Scientist: The target is a type VII toxin-antitoxin system HepT family RNase toxin from Tessaracoccus, possibly one domain of it: MVPKQFSDVVVLERLRLIERQLRTLADIEANPDRGVIEQLAVERILTQLVDLAVGINLHIVGSLGNVAPTDAAESFREAAAQGLIPRAVAEALIPSVGMRNVLIHEYVRVDEQRVNKAVPLALEQFERYVQSVARWLAAHAG
The binder is a nanobody, numbered sequentially along the chain like the target, and it starts as: EVQLVESGGGLVQAGGSLRLSCVASGITVETSLLAWYRQPPGNERDWVATILLSATDYADSVKGRFTVSRDNAKNTLYLQMNSLEPEDTATYYCWDNEFNIWGQGTLVTVSS

This is the structural model for those sequences.
């Protein structure tokens, strides 16, 4: 009995991280008493969700022999074009790339209201992302 | 030492329900990417459902009728099948992504 190829292991590790971050985000959202520490955690989680998903997108697209996407937003479009995720999921997640860039590079421009409004969308659409990628891995078993 | 063992199949009337079990050894059901497949008589193996942590997904033909779940304490994966149709007749297999292993299958026969 032999473990699956290394590339599947890397994708699975990132999917597990996404799921764990979504659970933490959901726990924060369920608690109405959100302070500064929880707000910083939300911002970090949103950033990491995007980075993990982009990493998966780049890994799978590259393994299919396609030209690597040139930026994070394009990685979602190409993932959809290759059938890794539905186009609707890709389109819903592309705006999160812009938010991630603000959170990382432009701290003084962070709008907490917009970050907080992004949380329900992130919970829904990254879960659909995980579902789609897990299904893709199962469909390409073996 | 890695093993998946399905059970719970049988003969059921259309409209009925069954719950299949897949007991795992050598892998941890809680964190594994697991799936259910089925092989109708004389046909290829078809994907039915996947589960990874809290994420689940289903083939269109079974959405709303089938539910995948697990019991981490028993290291067991389940497939609850409701509103069964004759087209659901198949041998059902559980599958693990990490080792790419299958159980031996459990036969479900749905009569009209």
């Amino acid at each position: 009995m032999v473990p699956k190829q290394f590339s599947d292991v890397v994708v699975l590790e990132r999917l597990r991280l996404i799921e764990r971050q979504l659970r933490t985000l959901a726990d924060i959202e369920a608690n109405p008493d959100r302070g500064v520490i929880e707000q910083l955690a939300v911002e970090r989680i949103l950033t990491q969700l995007v980075d993990l998903a982009v990493g998966i997108n780049l890994h799978i697209v590259g393994s299919l022999g396609n030209v690597a996407p040139t930026d994070a937003a394009e990685s979602f479009r190409e993932a959809a074009a290759q059938g890794l995720i539905p186009r609707a999921v890709a389109e819903a997640l592309i705006p999160s790339v812009g938010m991630r860039n603000v959170l990382i590079h432009e701290y003084v421009r962070v709008d907490e209201q917009r970050v907080n409004k992004a949380v329900p969308l992130a919970l829904e659409q990254f879960e659909r992302y995980v579902q789609s990628v897990a299904r893709w891995l199962a469909a390409h078993a073996g | 030492e890695v093993q998946l063992v399905e059970s719970g199949g049988g003969l059921v009337q259309a409209g009925g329900s069954l719950r299949l079990s897949c007991v795992a050894s050598g892998i941890t059901v809680e964190t594994s990417l697991l799936a259910w497949y089925r092989q109708p008589p004389g046909n290829e193996r078809d994907w039915v459902a996947t589960i990874l942590l809290s994420a689940t997904d289903y083939a269109d033909s079974v959405k709303g009728r089938f539910t995948v779940s697990r019991d981490n304490a028993k290291n067991t994966l389940y497939l609850q099948m409701n509103s069964l149709e004759p087209e659901d007749t198949a041998t059902y297999y559980c599958w693990d992504n990490e080792f790419n292993i299958w159980g031996q299958g459990t036969l479900v026969t749905v009569s009209s």
Nothing here has been tested at the bench: the structures and every effect on binding are a model's predictions. The starting design is the first reference. What happens with L52N in CDR2 together with F99L in CDR3?

Colleague: A large predicted loss, so the reference stays. In the reference, the binder's L52 packs against the target's L15, while F99 has no steady target contact. The mutant has no dependable predicted placement, so its new contacts can't be read. Asparagine's polar side chain probably suits L15 less well than leucine, but the two changes aren't separated.

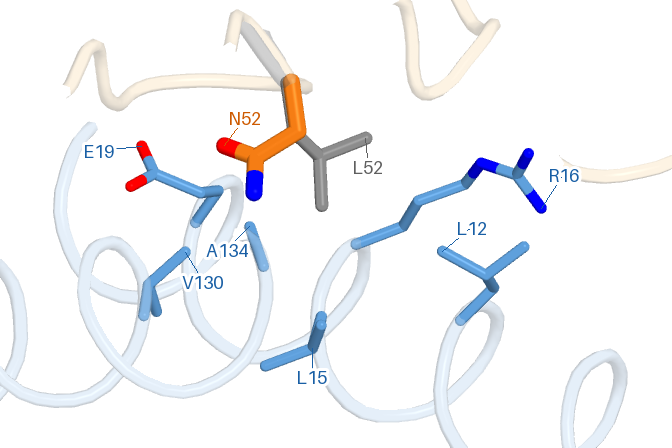
L52N in orange over the old leucine in gray, laid onto the earlier design's pose, with target residues including L12, L15 and A134 in blue. Throughout, dashed lines are the polar contacts of just the one model drawn; the text goes by what most predictions agree on, which may be fewer bonds.

Scientist: What if position 52 stays greasy but gets smaller, with L52V alone?

Colleague: That also falls far behind in the prediction, and L52 is kept. Only one residue changes here, so the loss belongs to it. Valine is still hydrophobic but shorter than leucine, and it may fill the space beside L15 less well. The predicted placement is again unreliable.

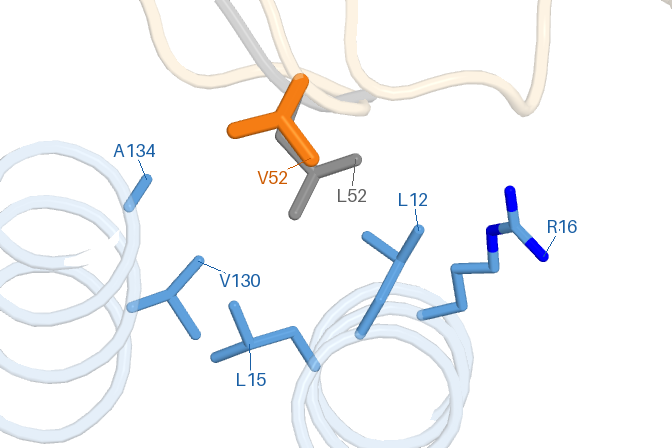
L52V, with target residues L12, L15, R16, V130 and A134.

Scientist: Next is a pair: D57G in CDR2 and N97M in CDR3.

Colleague: Much worse in the prediction, and neither change is carried forward. D57 packs on the target's Q131, and N97 makes only slight contact with D8, L12 and L137. Glycine has no side chain to rest on Q131, which may contribute. The pair can't show how methionine does by itself.

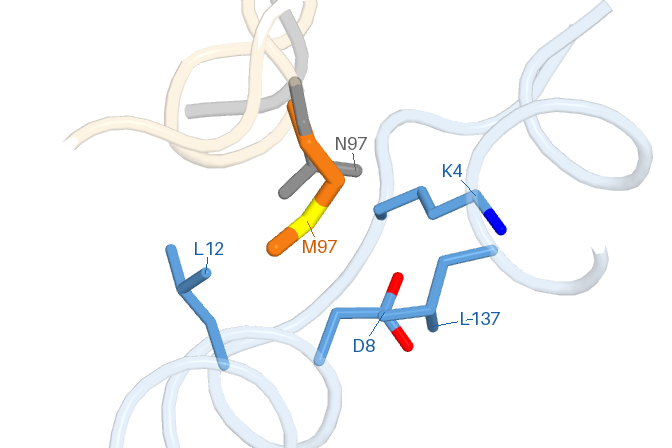
N97M, with target residues K4, D8, L12 and L137.

Scientist: T31 in CDR1 lies near arginines. Does T31D, on its own, help?

Colleague: It comes out behind in the prediction, a plain loss rather than a large one, and T31 stays. The backbone of residue 31 hydrogen-bonds to the target's R16 both before and after. An acid near arginines sounds favorable, yet no new contact with them appears, and the listed contacts don't explain the drop.

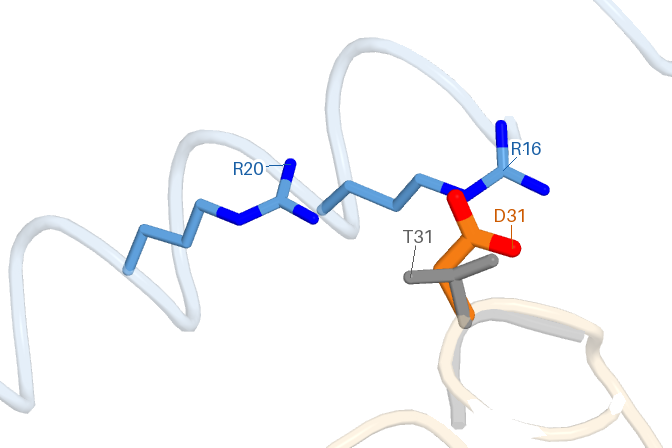
T31D, with target residues R16 and R20.

Scientist: And L52N paired with Y58M, also in CDR2?

Colleague: Another large predicted loss; the reference is unchanged. L52 gives up its packing on L15, and Y58 had only a light touch on the target's R135. Asparagine's polarity is again a likely problem, though this pair doesn't isolate it either. No trustworthy placement remains from which to judge M58.

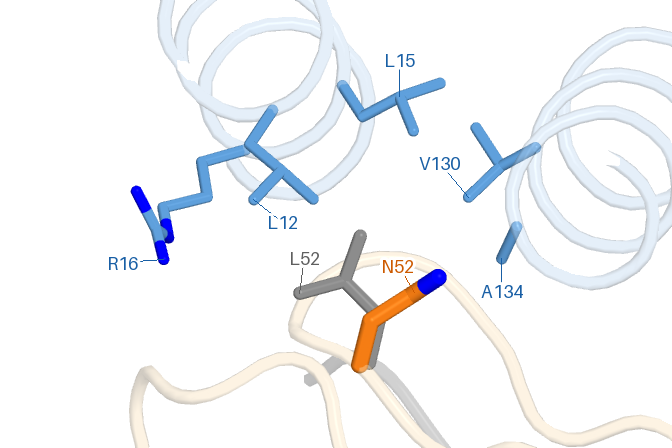
L52N laid onto the earlier design's pose, with target residues L12, L15, R16, V130 and A134.

Scientist: A55 packs on the target's acidic E19. How does A55R fare, with Y58F alongside?

Colleague: Far worse in the prediction, so both original residues stay. Opposite charges might suggest a gain, but the mutant isn't placed reliably and shows no contact that could be trusted. Arginine is much larger than alanine, so crowding is a reasonable guess. Y58F shares the blame as far as anyone can tell.

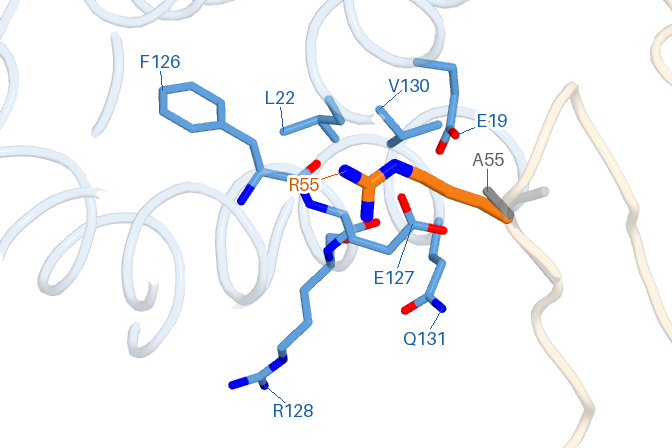
A55R laid onto the earlier design's pose, with target residues including E19, E127, V130 and Q131.

Scientist: Then L53F in CDR2, with I101T in CDR3?

Colleague: The prediction shows a large loss, and the reference holds. L53 packs on the target's R16 and E19, whereas I101 has no steady contact to lose. Phenylalanine's bulky, rigid ring may fit poorly beside R16 and E19, but the mutant was made with both changes and has no reliable placement.

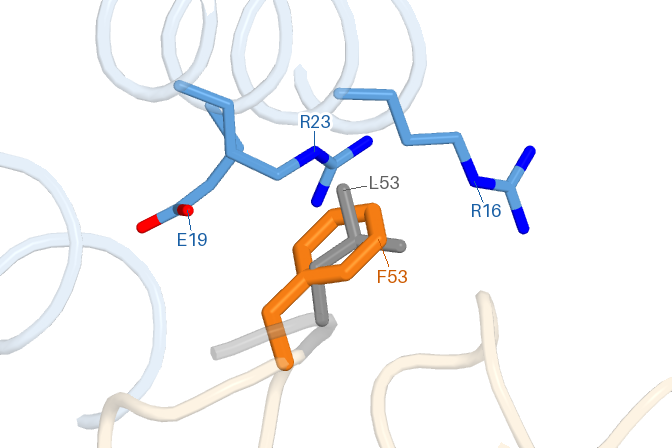
L53F, with target residues R16, E19 and R23.

Scientist: What about a flexible side chain at the same position, L53M alone?

Colleague: A predicted gain, and this mutant becomes the reference. M53 packs on R16 and E19, just as L53 did. The contacts therefore don't explain the improvement. Methionine is flexible as well as hydrophobic, which might help it settle there, but that is only an inference.

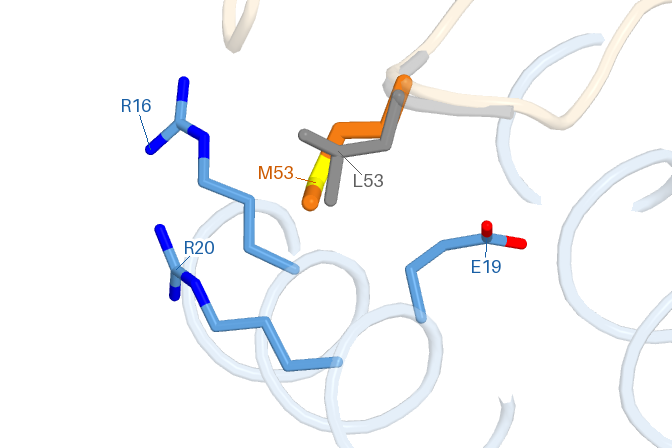
L53M, with target residues R16, E19 and R20.

Scientist: On that M53 reference, how do T31D and T56I do together?

Colleague: They come out ahead in the prediction, and both are carried forward. D31 keeps its backbone hydrogen bond to R16 and now forms a salt bridge with the target's R20, as opposite charges can. I56 keeps the backbone hydrogen bond to Q131 that T56 had, and A55 gains one to E127. T31D was unfavorable in the starting design, so the setting may matter; credit can't be divided between the two changes.

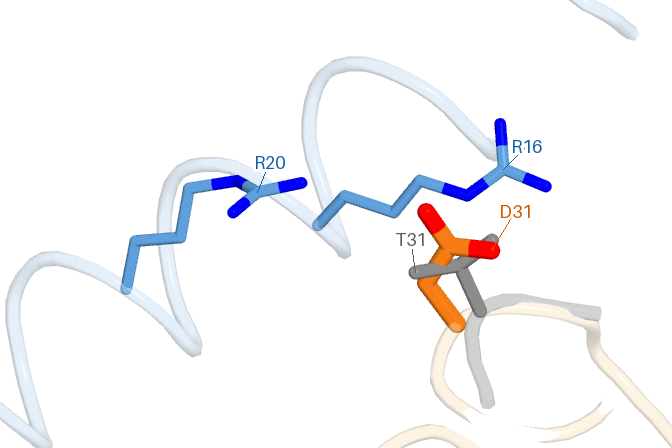
T31D, with target residues R16 and R20.

Scientist: Could position 56 take a polar ring instead, as I56H?

Colleague: No, the predicted loss is large, and I56 stays in the reference. The backbone hydrogen bond to Q131 disappears, leaving H56 with only a slight touch on that residue. Losing that bond is the likeliest reason visible in the contacts.

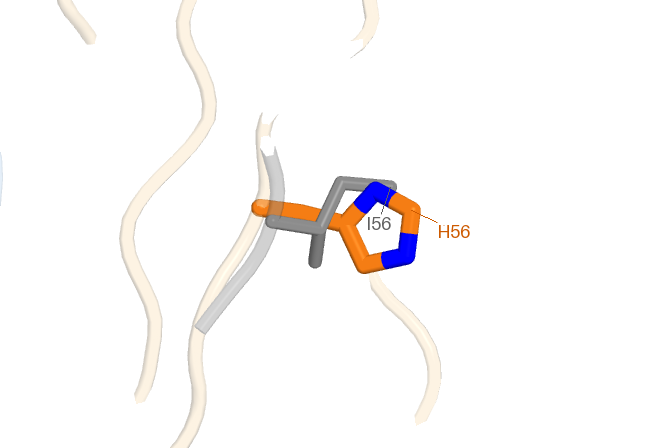
I56H, with no target residue close enough to be drawn.

Scientist: Consider T50R in CDR2 with N97Q in CDR3.

Colleague: This mutant drops far behind in the prediction, and the reference is kept. T50 packs on the target's A134, while N97 lightly touches L12, L137 and A141. A large, charged arginine is probably a poor match for small, nonpolar A134. Glutamine's part in the loss remains unknown.

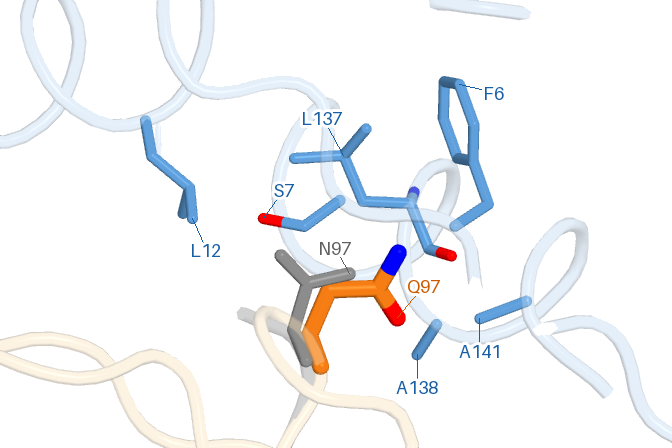
N97Q laid onto the earlier design's pose, with target residues including L12, L137, A138 and A141.

Scientist: S54Y and D57T, both in CDR2?

Colleague: Essentially no change in the prediction, so the pair isn't adopted. There are new contacts all the same: Y54 packs on R23 while keeping the backbone hydrogen bond to E19, and T57 packs on Q131, which D57 only grazed in this reference. D31 also packs on R16, and L52 on A134. Extra contacts evidently don't guarantee a predicted gain.

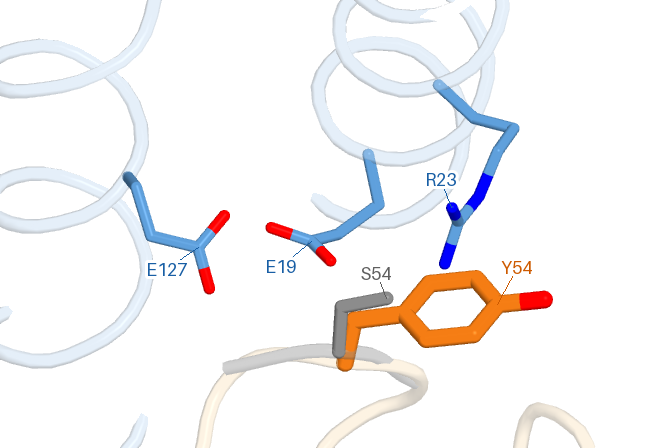
S54Y, with target residues E19, R23 and E127.

Scientist: N97 sits near L12, L137 and A141. Does N97F suit them?

Colleague: Not by itself: the predicted loss is large, and N97 remains. An aromatic ring should like nonpolar neighbors, but this mutant has no dependable placement. Phenylalanine's extra bulk may be hard to accommodate in this reference.

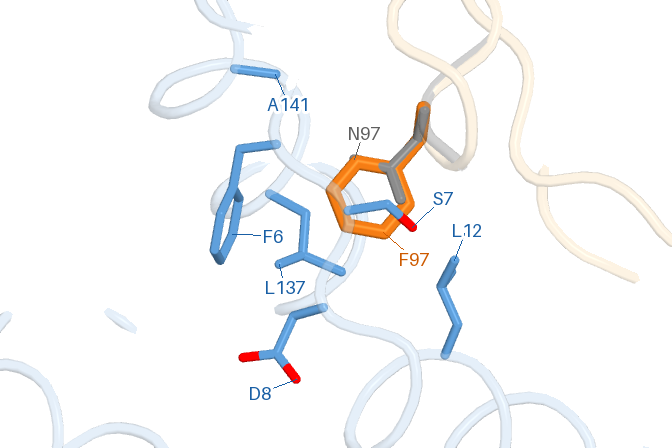
N97F laid onto the earlier design's pose, with target residues including D8, L12, L137 and A141.

Scientist: What comes of I56T with E98Y in CDR3?

Colleague: Much worse in the prediction; I56 and E98 both stay. E98 forms a salt bridge with the target's R16, which uncharged tyrosine can't replace, and that may well count. I56T restores the starting residue at 56, but the pair doesn't show which change does the damage.

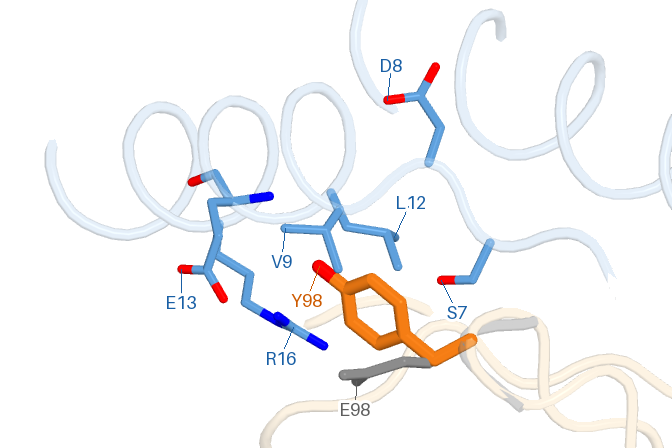
E98Y laid onto the earlier design's pose, with target residues including D8, L12, E13 and R16.

Scientist: And I56P alone?

Colleague: It falls far behind in the prediction, so I56 is retained. The backbone at this position hydrogen-bonds to Q131 in the reference. Proline's ring restricts the backbone, which probably disturbs that contact, though the mutant's own placement is too uncertain to confirm it.

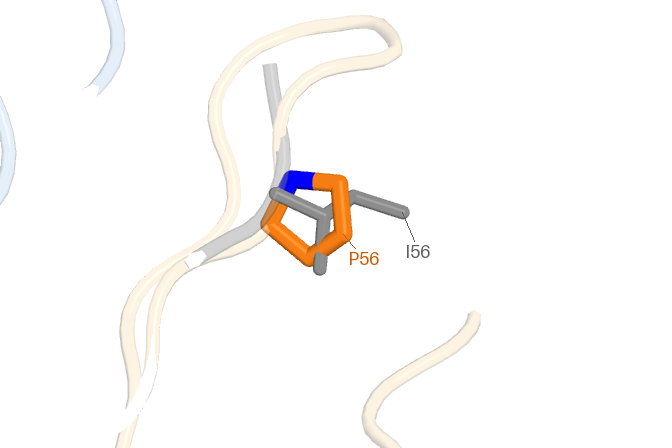
I56P, with no target residue close enough to be drawn.

Scientist: S32 is next to D31 in CDR1. What does S32A do?

Colleague: Almost nothing in the prediction, and the reference doesn't change. Residue 32 only brushes R16, as serine or as alanine. The salt bridge between D31 and R20 is missing from this mutant, yet the prediction hardly moves, so that bridge may not be decisive.

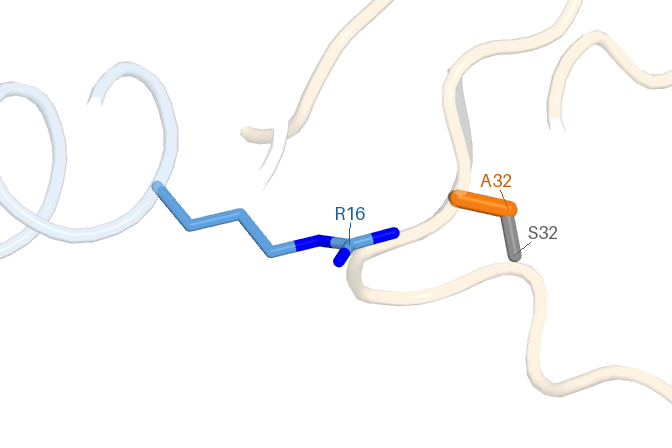
S32A, with target residue R16.

Scientist: Now D57T and N97F are combined.

Colleague: A predicted gain, and the mutant with both changes is the new reference. F97 packs on K4, D8, L12, L137 and A141, a set that includes the nonpolar surface an aromatic ring should favor. T57 packs on Q131, and L52 adds A134, although Y37 loses its side-chain hydrogen bond to the backbone of A138. N97F does badly without D57T, so the two may depend on each other; the contacts don't show how.

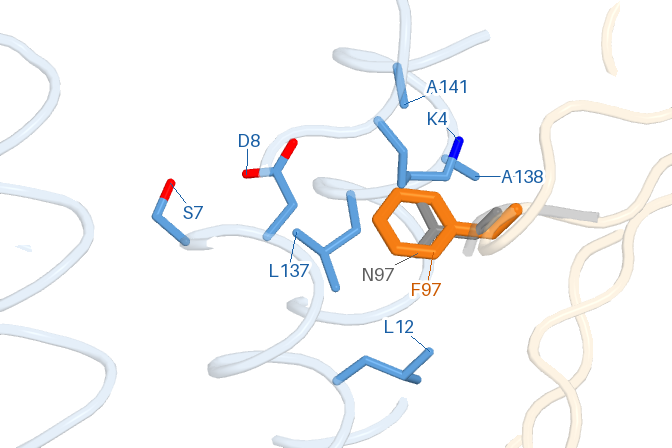
N97F, with target residues including K4, D8, L12, L137 and A141.

Scientist: From there, L33Y in CDR1 and T57W in CDR2?

Colleague: A large predicted loss, and neither is kept. L33 packs on L12, A134 and L137, and T57 on Q131. Both replacements are bulky, so crowding is plausible, but the placement is unreliable and the changes aren't separated.

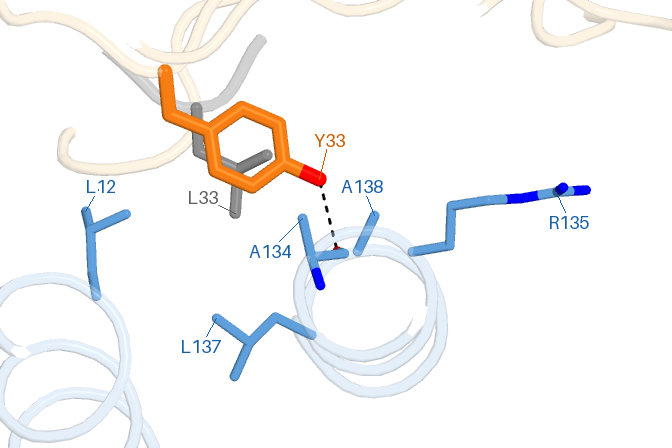
L33Y, with target residues L12, A134, R135, L137 and A138.

Scientist: Which design does that leave as the overall best?

Colleague: The reference carrying T31D, L53M, T56I, D57T and N97F, which is far ahead of the starting design in the prediction: EVQLVESGGGLVQAGGSLRLSCVASGITVEDSLLAWYRQPPGNERDWVATILMSAITYADSVKGRFTVSRDNAKNTLYLQMNSLEPEDTATYYCWDFEFNIWGQGTLVTVSS

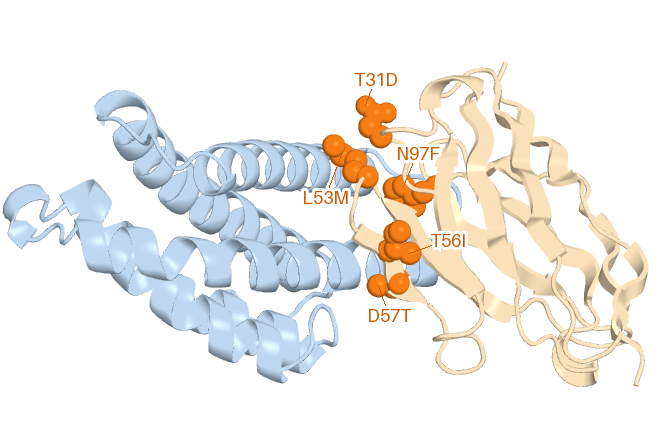
The whole final complex, with the target in pale blue, the binder in pale orange and the side chains that differ from the start as orange spheres.

Scientist: So what does this target want from a binder?

Colleague: The predictions favor a hydrophobic core edged with a few polar and charged contacts. L33, L52, W95 and F97 cover the target's nonpolar patch around L12, L15, A134, L137, A138 and A141. Position 52 wants leucine: valine alone fails, and asparagine fails in both pairs. Phenylalanine at 97 is favored only together with T57.

Around that core, position 53 wants a flexible hydrophobic chain, with methionine ahead of leucine. E98 suits R16 by charge. D31 can pair with R20, but its value seems to depend on the rest of the design. In CDR2, the backbones of S54, A55 and I56 hydrogen-bond to E19, E127 and Q131, so residue 56 should leave its bond intact; histidine and proline are both disfavored there.

Avoid polar or shortened side chains at 52. Be wary of bulk at 33 and 55, arginine at 50 and loss of the acid at 98, though those warnings come from paired changes and stay tentative.